# Designing a minibinder against an Erysipelotrichaceae DUF3794 protein

The target is a DUF3794 domain-containing protein from Erysipelotrichaceae.

Target sequence: MLDCTELVTHCHKVYDANTRQNKIVTKLIENVSWFREERCVQSDKQISTADIVKVRIPLTKRDNVPQIAKGDILIHGKVEIEGLTLGELRKEYPDSMEVQSVTYNIHSNSYSRHIRCSGI

Starting minibinder sequence: SVYMELRRLAKELLRIARELRRLREAGASPEEKERVRRQLRRVKDEIIRLMKEAGIKKSEEEVRNEMQFAMMNGGNPEELARRLAQQ

This is the structural model for those sequences.
């Protein structure tokens, strides 16, 4: 059983040709899991740590598949971004992540279909 | 009229959004920012309520994104009100 009871705010940039400006589009995604994991990264010369956020979005009973891409921002919870840019969002909302990978598991049976996102 | 009330609310929205930007730039405390955020949230909710009562067919998500665009780019209240009133 998946314990997907949390909310995320998905933020992405869209170019509006009519205004010739970028706008930030947000969408609330319900029933997700949000997991922050500290990872140790080792190279030949040093060890460092980084927090990795993993988000799972079950697609069971959703009419639309959320469209999430590398570079988008996910904010933990329901947040209204009040005119901030994507860069400013990371500063204002530390409990957030920039998406680095997205996997769409849409070819399995409907019971197990989901999206997995990870990033920092 | 609905447009005139939307224009009034858009003016209030953009005034509050400018105040919040000023507080962020000044490094204001989380408490000061939250007080202004609550005011902003109340005006956003009032706009959405008015649009629903008037039968304007934009979704709540679309409306919030229009307000976000105006706040980010320093839009004027007449233009925001016109965009919100469009079907």
């Amino acid at each position: 059983m998946l314990d997907c009871t949390e909310l995320v705010t998905h933020c992405h940039k869209v170019y509006d040709a009519n205004t010739r400006q970028n706008k930030i589009v947000t969408k609330l995604i319900e029933n997700v899991s949000w997991f922050r994991e500290e990872r140790c990264v080792q190279s030949d010369k040093q060890i460092s740590t980084a927090d990795i956020v993993k988000v799972r979005i079950p697609l069971t009973k959703r009419d639309n598949v959320p469209q999430i891409a590398k570079g988008d921002i996910l904010i933990h919870g329901k947040v209204e971004i009040e005119g901030l840019t994507l860069g400013e969002l990371r500063k204002e909302y530390p409990d957030s992540m920039e998406v680095q990978s997205v996997t769409y598991n849409i070819h399995s049976n409907s019971y197990s279909r989901h999206i997995r996102c990870s990033g920092i | 009229s609905v447009y005139m009330e939307l224009r009034r609310l858009a003016k209030e929205l953009l005034r509050i959004a400018r105040e919040l930007r000023r507080l962020r730039e000044a490094g204001a405390s989380p408490e000061e920012k939250e007080r202004v955020r609550r005011q902003l949230r109340r005006v956003k909710d009032e706009i959405i309520r008015l649009m629903k009562e008037a039968g304007i067919k934009k979704s709540e998500e679309e409306v919030r994104n229009e307000m976000q665009f105006a706040m980010m780019n320093g839009g004027n209240p007449e233009e925001l009100a016109r965009r919100l009133a469009q079907q």

Every structure and every effect described here rests on a computed prediction of the interface, not on measurement.

## 1. Asn65Thr

Where Asn65Thr is made in helix 3, the binder's predicted affinity climbs sharply. The starting design cannot be placed reliably on the target, whereas this mutant docks with Thr65 against target Lys23. Threonine's methyl group may suit the aliphatic stem of that lysine, though there are no earlier contacts to compare. This mutant becomes the baseline.

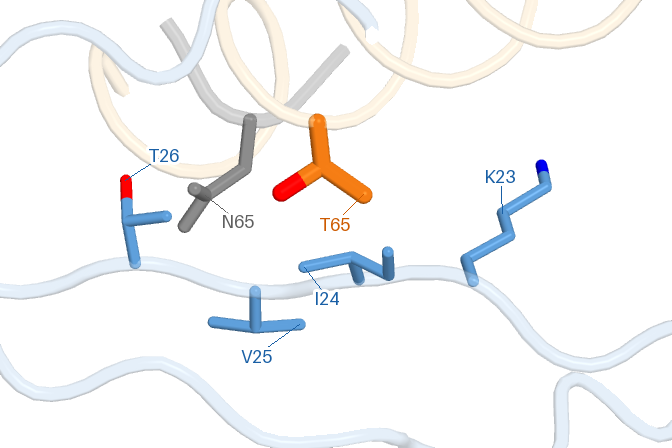
Asn65Thr beside target Lys23, Ile24 and Val25, with the old side chain gray, the new one orange and target residues blue. Here and below, any dashes link polar atoms that lie close in one sampled model; the text follows the consensus of the predictions, so the two can differ.

## 2. Arg64Lys and Gln68Asn

For Arg64Lys with Gln68Asn, both in helix 3, the computed effect is favorable for binding. Lys64 keeps the salt bridge to target Glu80. The shorter Asn68 still touches target Ile81 but gives up glutamine's hydrogen bonds to the target backbone at Gly83 and Leu84. Binder Lys44 gains one to the backbone of target Ile81, which may compensate. Both substitutions are carried forward.

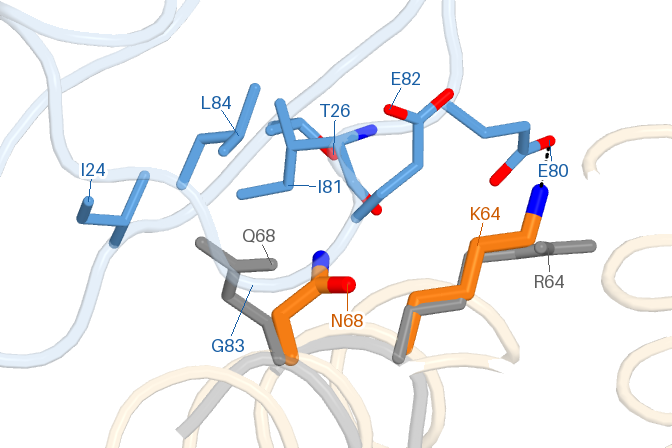
Arg64Lys and Gln68Asn near the target stretch from Glu80 to Leu84.

## 3. Arg21Ser and Lys44His

The predicted effect of Arg21Ser in helix 1 and Lys44His in helix 2 is that binding gets much weaker. No dependable pose remains. In the baseline, Arg21 pairs with target Glu88 and Lys44 with target Glu80, and both hydrogen-bond to the target backbone. Serine and a mostly neutral histidine probably lack the reach and charge to replace them. The baseline stands.

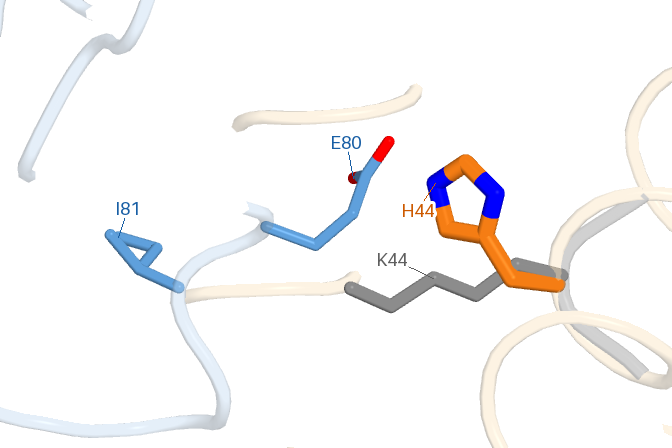
Lys44His near target Glu80 and Ile81, with the mutant laid onto the baseline pose.

## 4. Arg24Met, Glu66Tyr and Met71Lys

Under Arg24Met, Glu66Tyr and Met71Lys, modelled affinity goes down steeply. In helix 1, Met24 still leans on target Leu84 but loses arginine's salt bridge to target Glu82. In helix 3, Tyr66 abandons the ion pair with target Lys23. Binder Lys71 and Lys44 now pair with Glu82 while binder Arg37 lets go, apparently a poor exchange. None of the substitutions is kept.

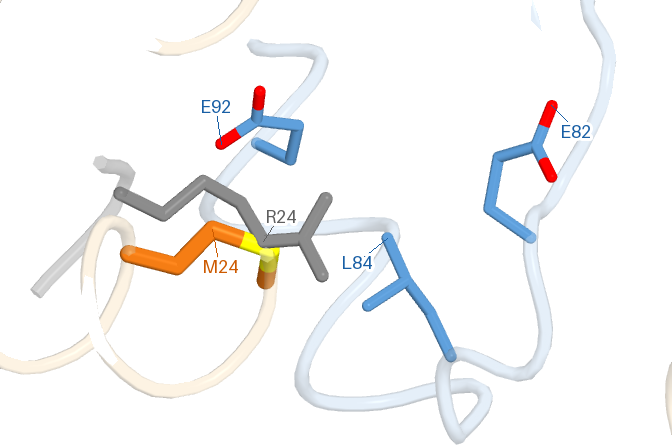
Arg24Met beside target Glu82, Leu84 and Glu92.

## 5. Pro30Gln and Lys64Ile

Incorporating Pro30Gln and Lys64Ile is expected to boost affinity. Position 30, in helix 2, makes no lasting target contact either way. Ile64 trades the salt bridge with target Glu80 for nonpolar contact with target Ile81, which binder Leu40 now also meets. Binder Arg24 and Asn68 gain hydrogen bonds to the backbone of target Glu82, although Lys44 loses its own to Ile81. Better burial of Ile81 is a plausible explanation, and the pair joins the baseline.

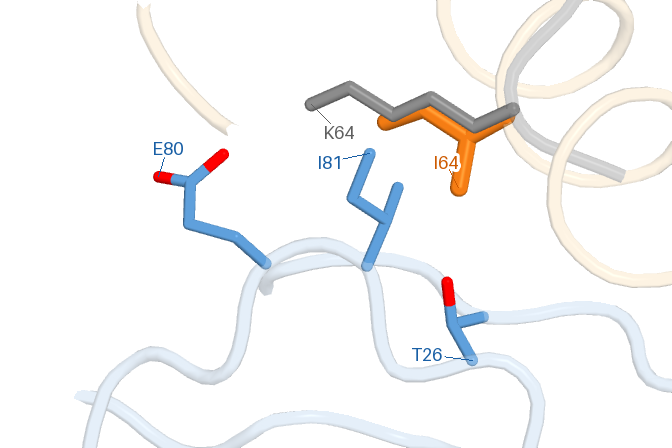
Lys64Ile among target Thr26, Glu80 and Ile81.

## 6. Leu13Arg

Carrying Leu13Arg in helix 1, the binder is predicted to bind more weakly than the baseline. Leucine only grazes target Ile81, and arginine only grazes target Glu80. The cost looks indirect: binder Leu40 and Ile64 come off Ile81, and binder Asn68 loses its hydrogen bond to the backbone of target Glu82. A charge here may disturb the binder's own packing. Leu13 stays.

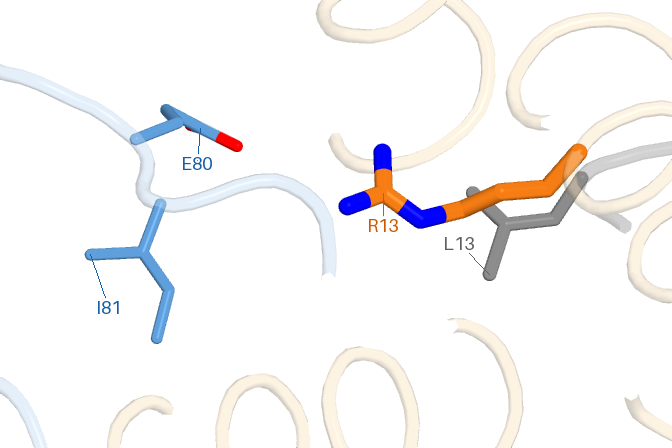
Leu13Arg near target Glu80 and Ile81.

## 7. Gln39Glu, Asn68Gln and Met72Ile

Where Gln39Glu, Asn68Gln and Met72Ile are made together, predicted affinity climbs. The restored Gln68 hydrogen-bonds to the target backbone at Ile24 and Glu82, linking a strand to the loop, whereas asparagine bonded only to the loop. Further along helix 3, Ile72 keeps methionine's contacts with target Ile24, Gly83 and Leu84, but not Thr85. Position 39, in helix 2, remains out of steady contact. Glutamine's reach may help, but its share cannot be separated. All three enter the baseline.

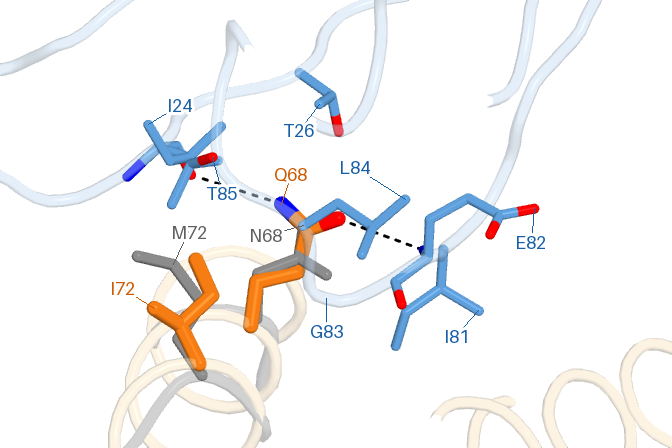
Asn68Gln and Met72Ile with target Ile24 and the loop from Ile81 to Thr85.

## 8. Arg41Phe and Lys44Leu

For Arg41Phe with Lys44Leu, the computed effect is strongly unfavorable for binding. Both helix 2 residues meet target Glu80 in the baseline, Arg41 through packing and Lys44 through a salt bridge. The mutant finds no convincing placement, perhaps because hydrophobic side chains leave that carboxylate without a partner. It is set aside.

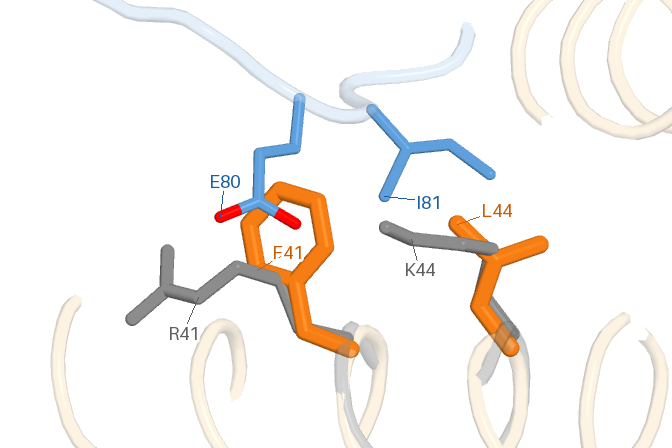
Arg41Phe and Lys44Leu superimposed on the baseline pose, beside target Glu80 and Ile81.

## 9. Arg41Leu

The expected effect of Arg41Leu alone is that binding gets far weaker. Even with Lys44 intact, the docking becomes unreliable. Arg41 rests against target Glu80 without a salt bridge, so its length or its positive charge near this acidic loop seems to matter more than that contact suggests. Arginine is retained.

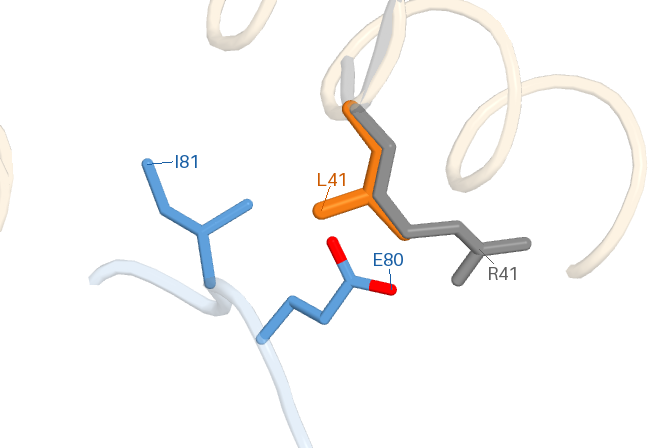
Arg41Leu laid onto the baseline pose, next to target Glu80 and Ile81.

## 10. Gln30Val and Gln68Arg

Under Gln30Val and Gln68Arg, predicted affinity goes down markedly. Val30 loses only a glancing contact with target Glu92. Arg68 still bonds to the backbone of target Ile24, but its loop hydrogen bond moves from Glu82 to Ile81. Binder Arg24 loses its salt bridge to Glu82, although binder Arg41 and Lys44 gain new ones. The larger residue may shift the fit around the loop. The baseline is unchanged.

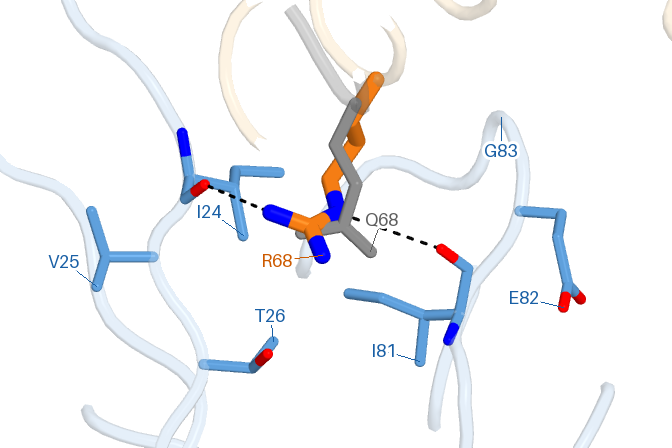
Gln68Arg with target Ile24, Ile81, Glu82 and Gly83.

## 11. Glu66Arg and Met71Ser

Incorporating Glu66Arg and Met71Ser is predicted to reduce affinity greatly. The complex no longer has a well-defined arrangement. Arg66 puts a positive charge where glutamate paired with target Lys23, and serine is probably too small to cover target Ile81 and Gly83 as Met71 did. Either could be responsible, and neither is adopted.

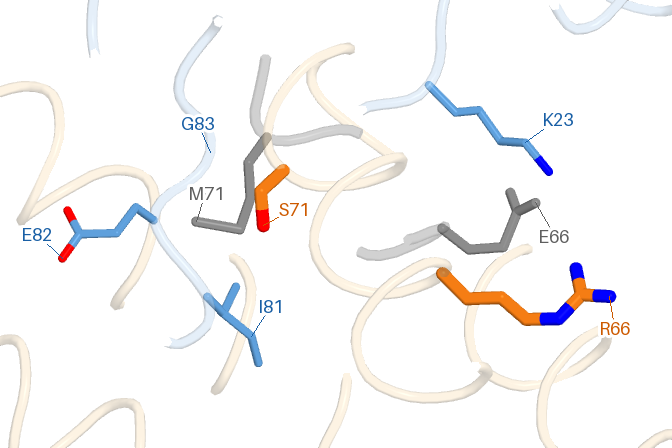
Glu66Arg and Met71Ser with target Lys23, Ile81 and Gly83.

## 12. Phe69Met and Ile72Val

Carrying Phe69Met and Ile72Val in helix 3, the binder forms a much weaker modelled interaction than the baseline does. Phe69 had spread across target Thr19, Gln21 and Lys23, and Ile72 across target Ile24, Gly83 and Leu84. Both replacements are hydrophobic, yet no trustworthy pose emerges, suggesting that shape and volume count too. The pair is dropped.

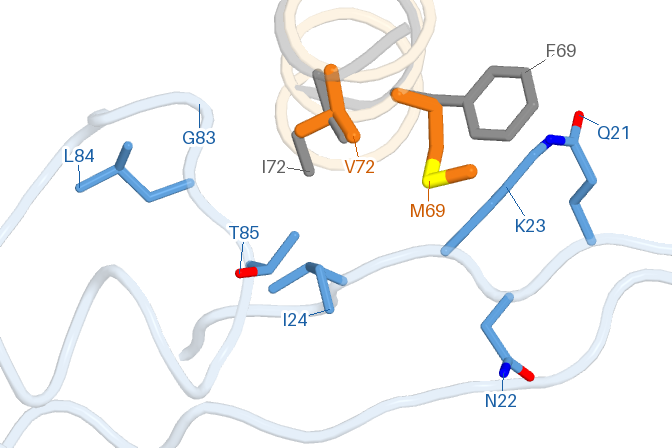
Phe69Met and Ile72Val overlaid on the baseline pose, near target Gln21, Lys23, Ile24 and Leu84.

## 13. Lys33Tyr, Leu40Phe and Asn73Gln

Where Lys33Tyr, Leu40Phe and Asn73Gln are made, computed affinity falls a long way. The binder's position becomes uncertain. In helix 2, tyrosine cannot reproduce the salt bridge from Lys33 to target Glu92, and phenylalanine may crowd target Ile81 where Leu40 fitted. Asn73, in helix 3, merely brushed target Gln21 and is a less obvious suspect. The baseline is kept.

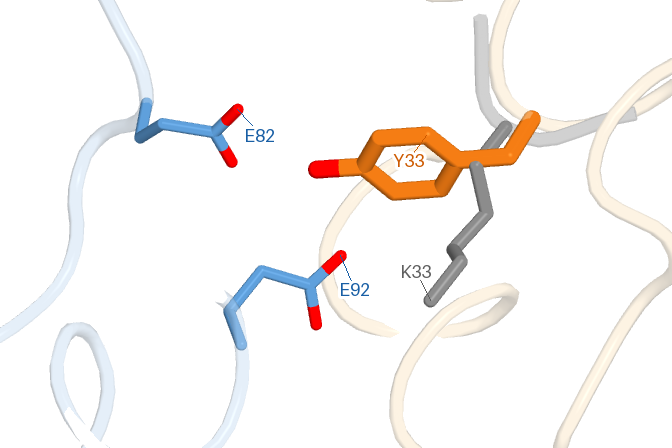
Lys33Tyr placed on the baseline pose, near target Glu82 and Glu92.

## 14. Lys44Tyr, Gln68Phe and Ile72Val

For Lys44Tyr, Gln68Phe and Ile72Val together, the predicted effect is highly unfavorable for binding. The binder docks differently, with Tyr44 on target Leu2, Phe68 among target Val32, Ser33, Arg56 and Pro58, and Val72 also on Pro58. Losing the salt bridge to target Glu80 and glutamine's backbone hydrogen bonds plausibly releases the original site. This mutant goes no further.

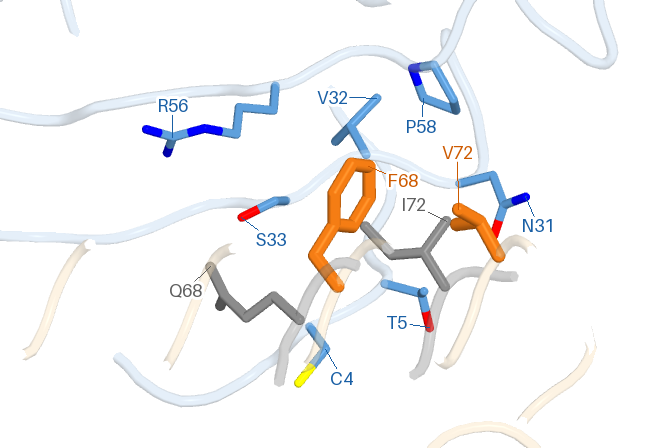
Gln68Phe and Ile72Val near target Val32, Ser33, Arg56 and Pro58, with the old binder laid onto the new pose.

## 15. Glu61Gln, Gln68Tyr and Met71Thr

The modelled effect of Glu61Gln, Gln68Tyr and Met71Thr, all in helix 3, is that binding gets much weaker. No clear binding mode survives. Gln61 lacks the charge that paired with target Lys27, tyrosine probably cannot bridge the target backbone as Gln68 did, and Thr71 offers target Ile81 less surface than methionine. These costs cannot be told apart, and the baseline holds.

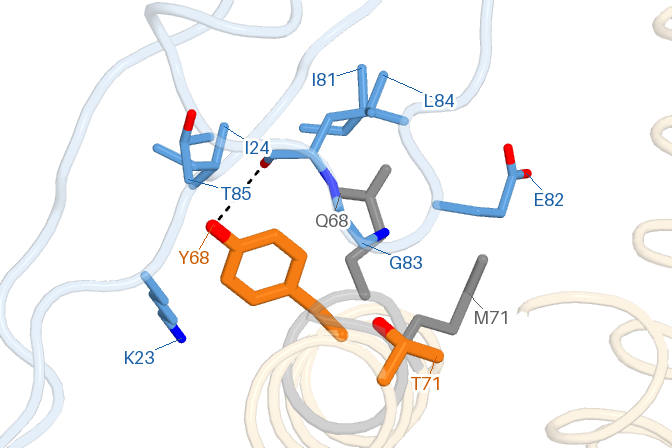
Gln68Tyr and Met71Thr with target Ile24, Ile81, Glu82 and Gly83.

## 16. Gln30Glu and Phe69Glu

Under Gln30Glu and Phe69Glu, expected affinity goes down sharply. Glu69 gains a salt bridge to target Lys23 but loses the ring's contacts with target Thr19 and Gln21. Glu30 brings a negative charge close to target Glu92. The new ion pair apparently cannot offset the lost packing, the repulsion, or both. Neither substitution is retained.

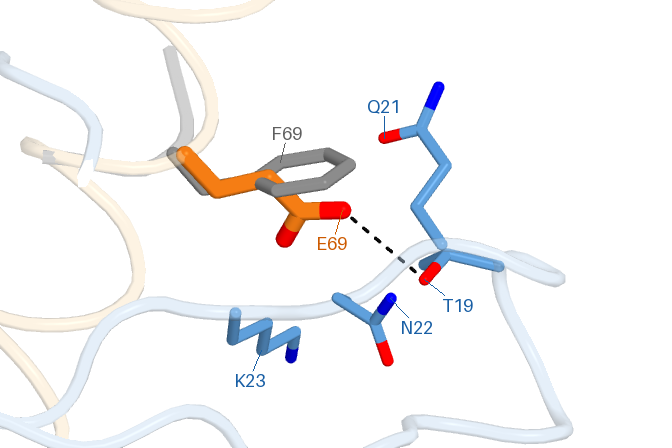
Phe69Glu beside target Thr19, Gln21 and Lys23.

## 17. Gln30Asp and Phe69Arg

Incorporating Gln30Asp and Phe69Arg is computed to reduce affinity severely. With no reliable pose, the explanation has to come from the baseline. There, position 30 lies near target Glu92 and position 69 on target Lys23, so each replacement could face a like charge, and the aromatic packing is gone as well. Both are discarded.

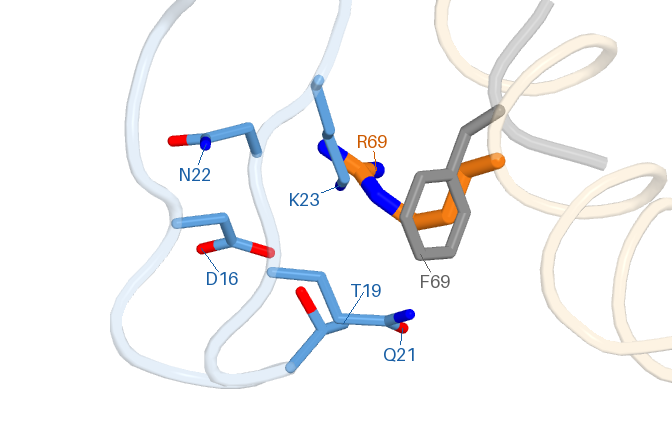
Phe69Arg superimposed on the baseline pose, near target Asp16, Thr19, Gln21 and Lys23.

## 18. Thr65Phe and Phe69Tyr

Carrying Thr65Phe and Phe69Tyr, the binder is predicted to hold the target far more weakly than the baseline does. Phe65 touches target Lys23 as threonine did, while Tyr69 leaves that lysine, stays on target Thr19 and hydrogen-bonds to target Gln21. Binder Glu61 comes off target Val25, and binder Gln68 loses its bond to the backbone of target Ile24. The added bulk may lever helix 3 away from the strand. The baseline remains.

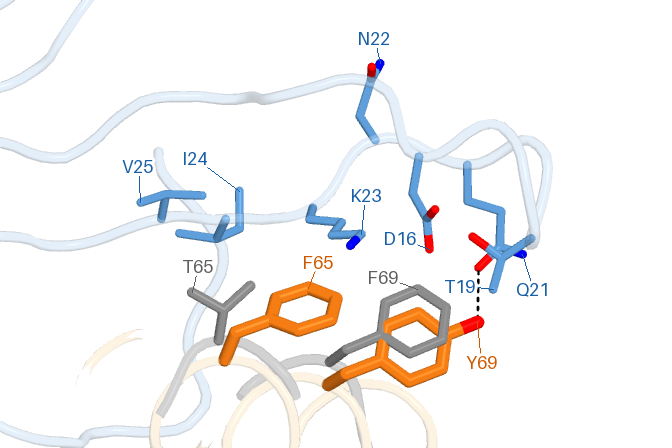
Thr65Phe and Phe69Tyr along target Thr19, Gln21, Lys23, Ile24 and Val25.

## The resulting design

The best design is mutant 7, with a confidently modelled interface and far stronger predicted binding than the start. It carries Pro30Gln, Gln39Glu, Arg64Ile, Asn65Thr and Met72Ile, with position 68 back at glutamine.

Final sequence: SVYMELRRLAKELLRIARELRRLREAGASQEEKERVRRELRRVKDEIIRLMKEAGIKKSEEEVITEMQFAMINGGNPEELARRLAQQ

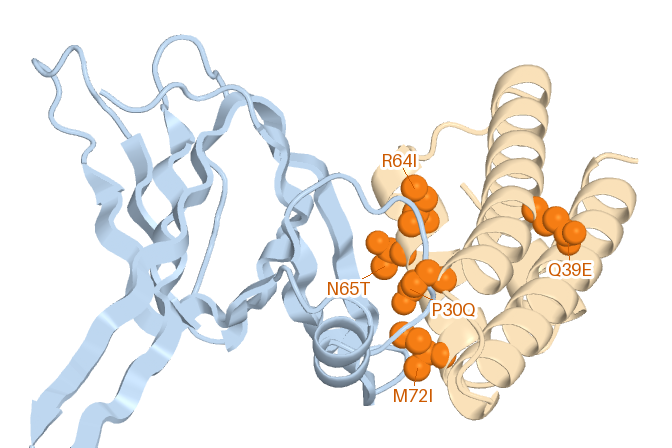
The whole final complex, with the target pale blue, the binder pale orange and side chains that differ from the start as orange spheres.

## What this target wants from a binder

The predictions favor long, positively charged side chains on helices 1 and 2, facing the target's glutamates. Binder Arg21 meets Glu88, Arg24 and Arg37 share Glu82 and Glu92, Lys33 also reaches Glu92, and Arg41 and Lys44 sit by Glu80. Of these, only Arg41 is tested alone.

Around the target loop from Ile81 to Leu84, they favor fitted nonpolar cover from binder Leu40, Met67, Met71 and Ile72, plus an amide at 68, where glutamine bonds to the backbones of both loop and strand. Along the strand, they favor a compact threonine at 65, the one substitution that gives a large predicted gain by itself, a phenylalanine at 69, and glutamates at 61 and 66 opposite target Lys27 and Lys23.

The predictions argue against stripping the basic residues, adding bulk at 40, 65 or 68, shrinking 71 or 72, and placing a charge at 13 or 69 or an acid at 30. Most of these warnings come from combined substitutions, so they are less certain for any one position. A new salt bridge is no assurance of a predicted gain when packing or backbone hydrogen bonds are lost along with it.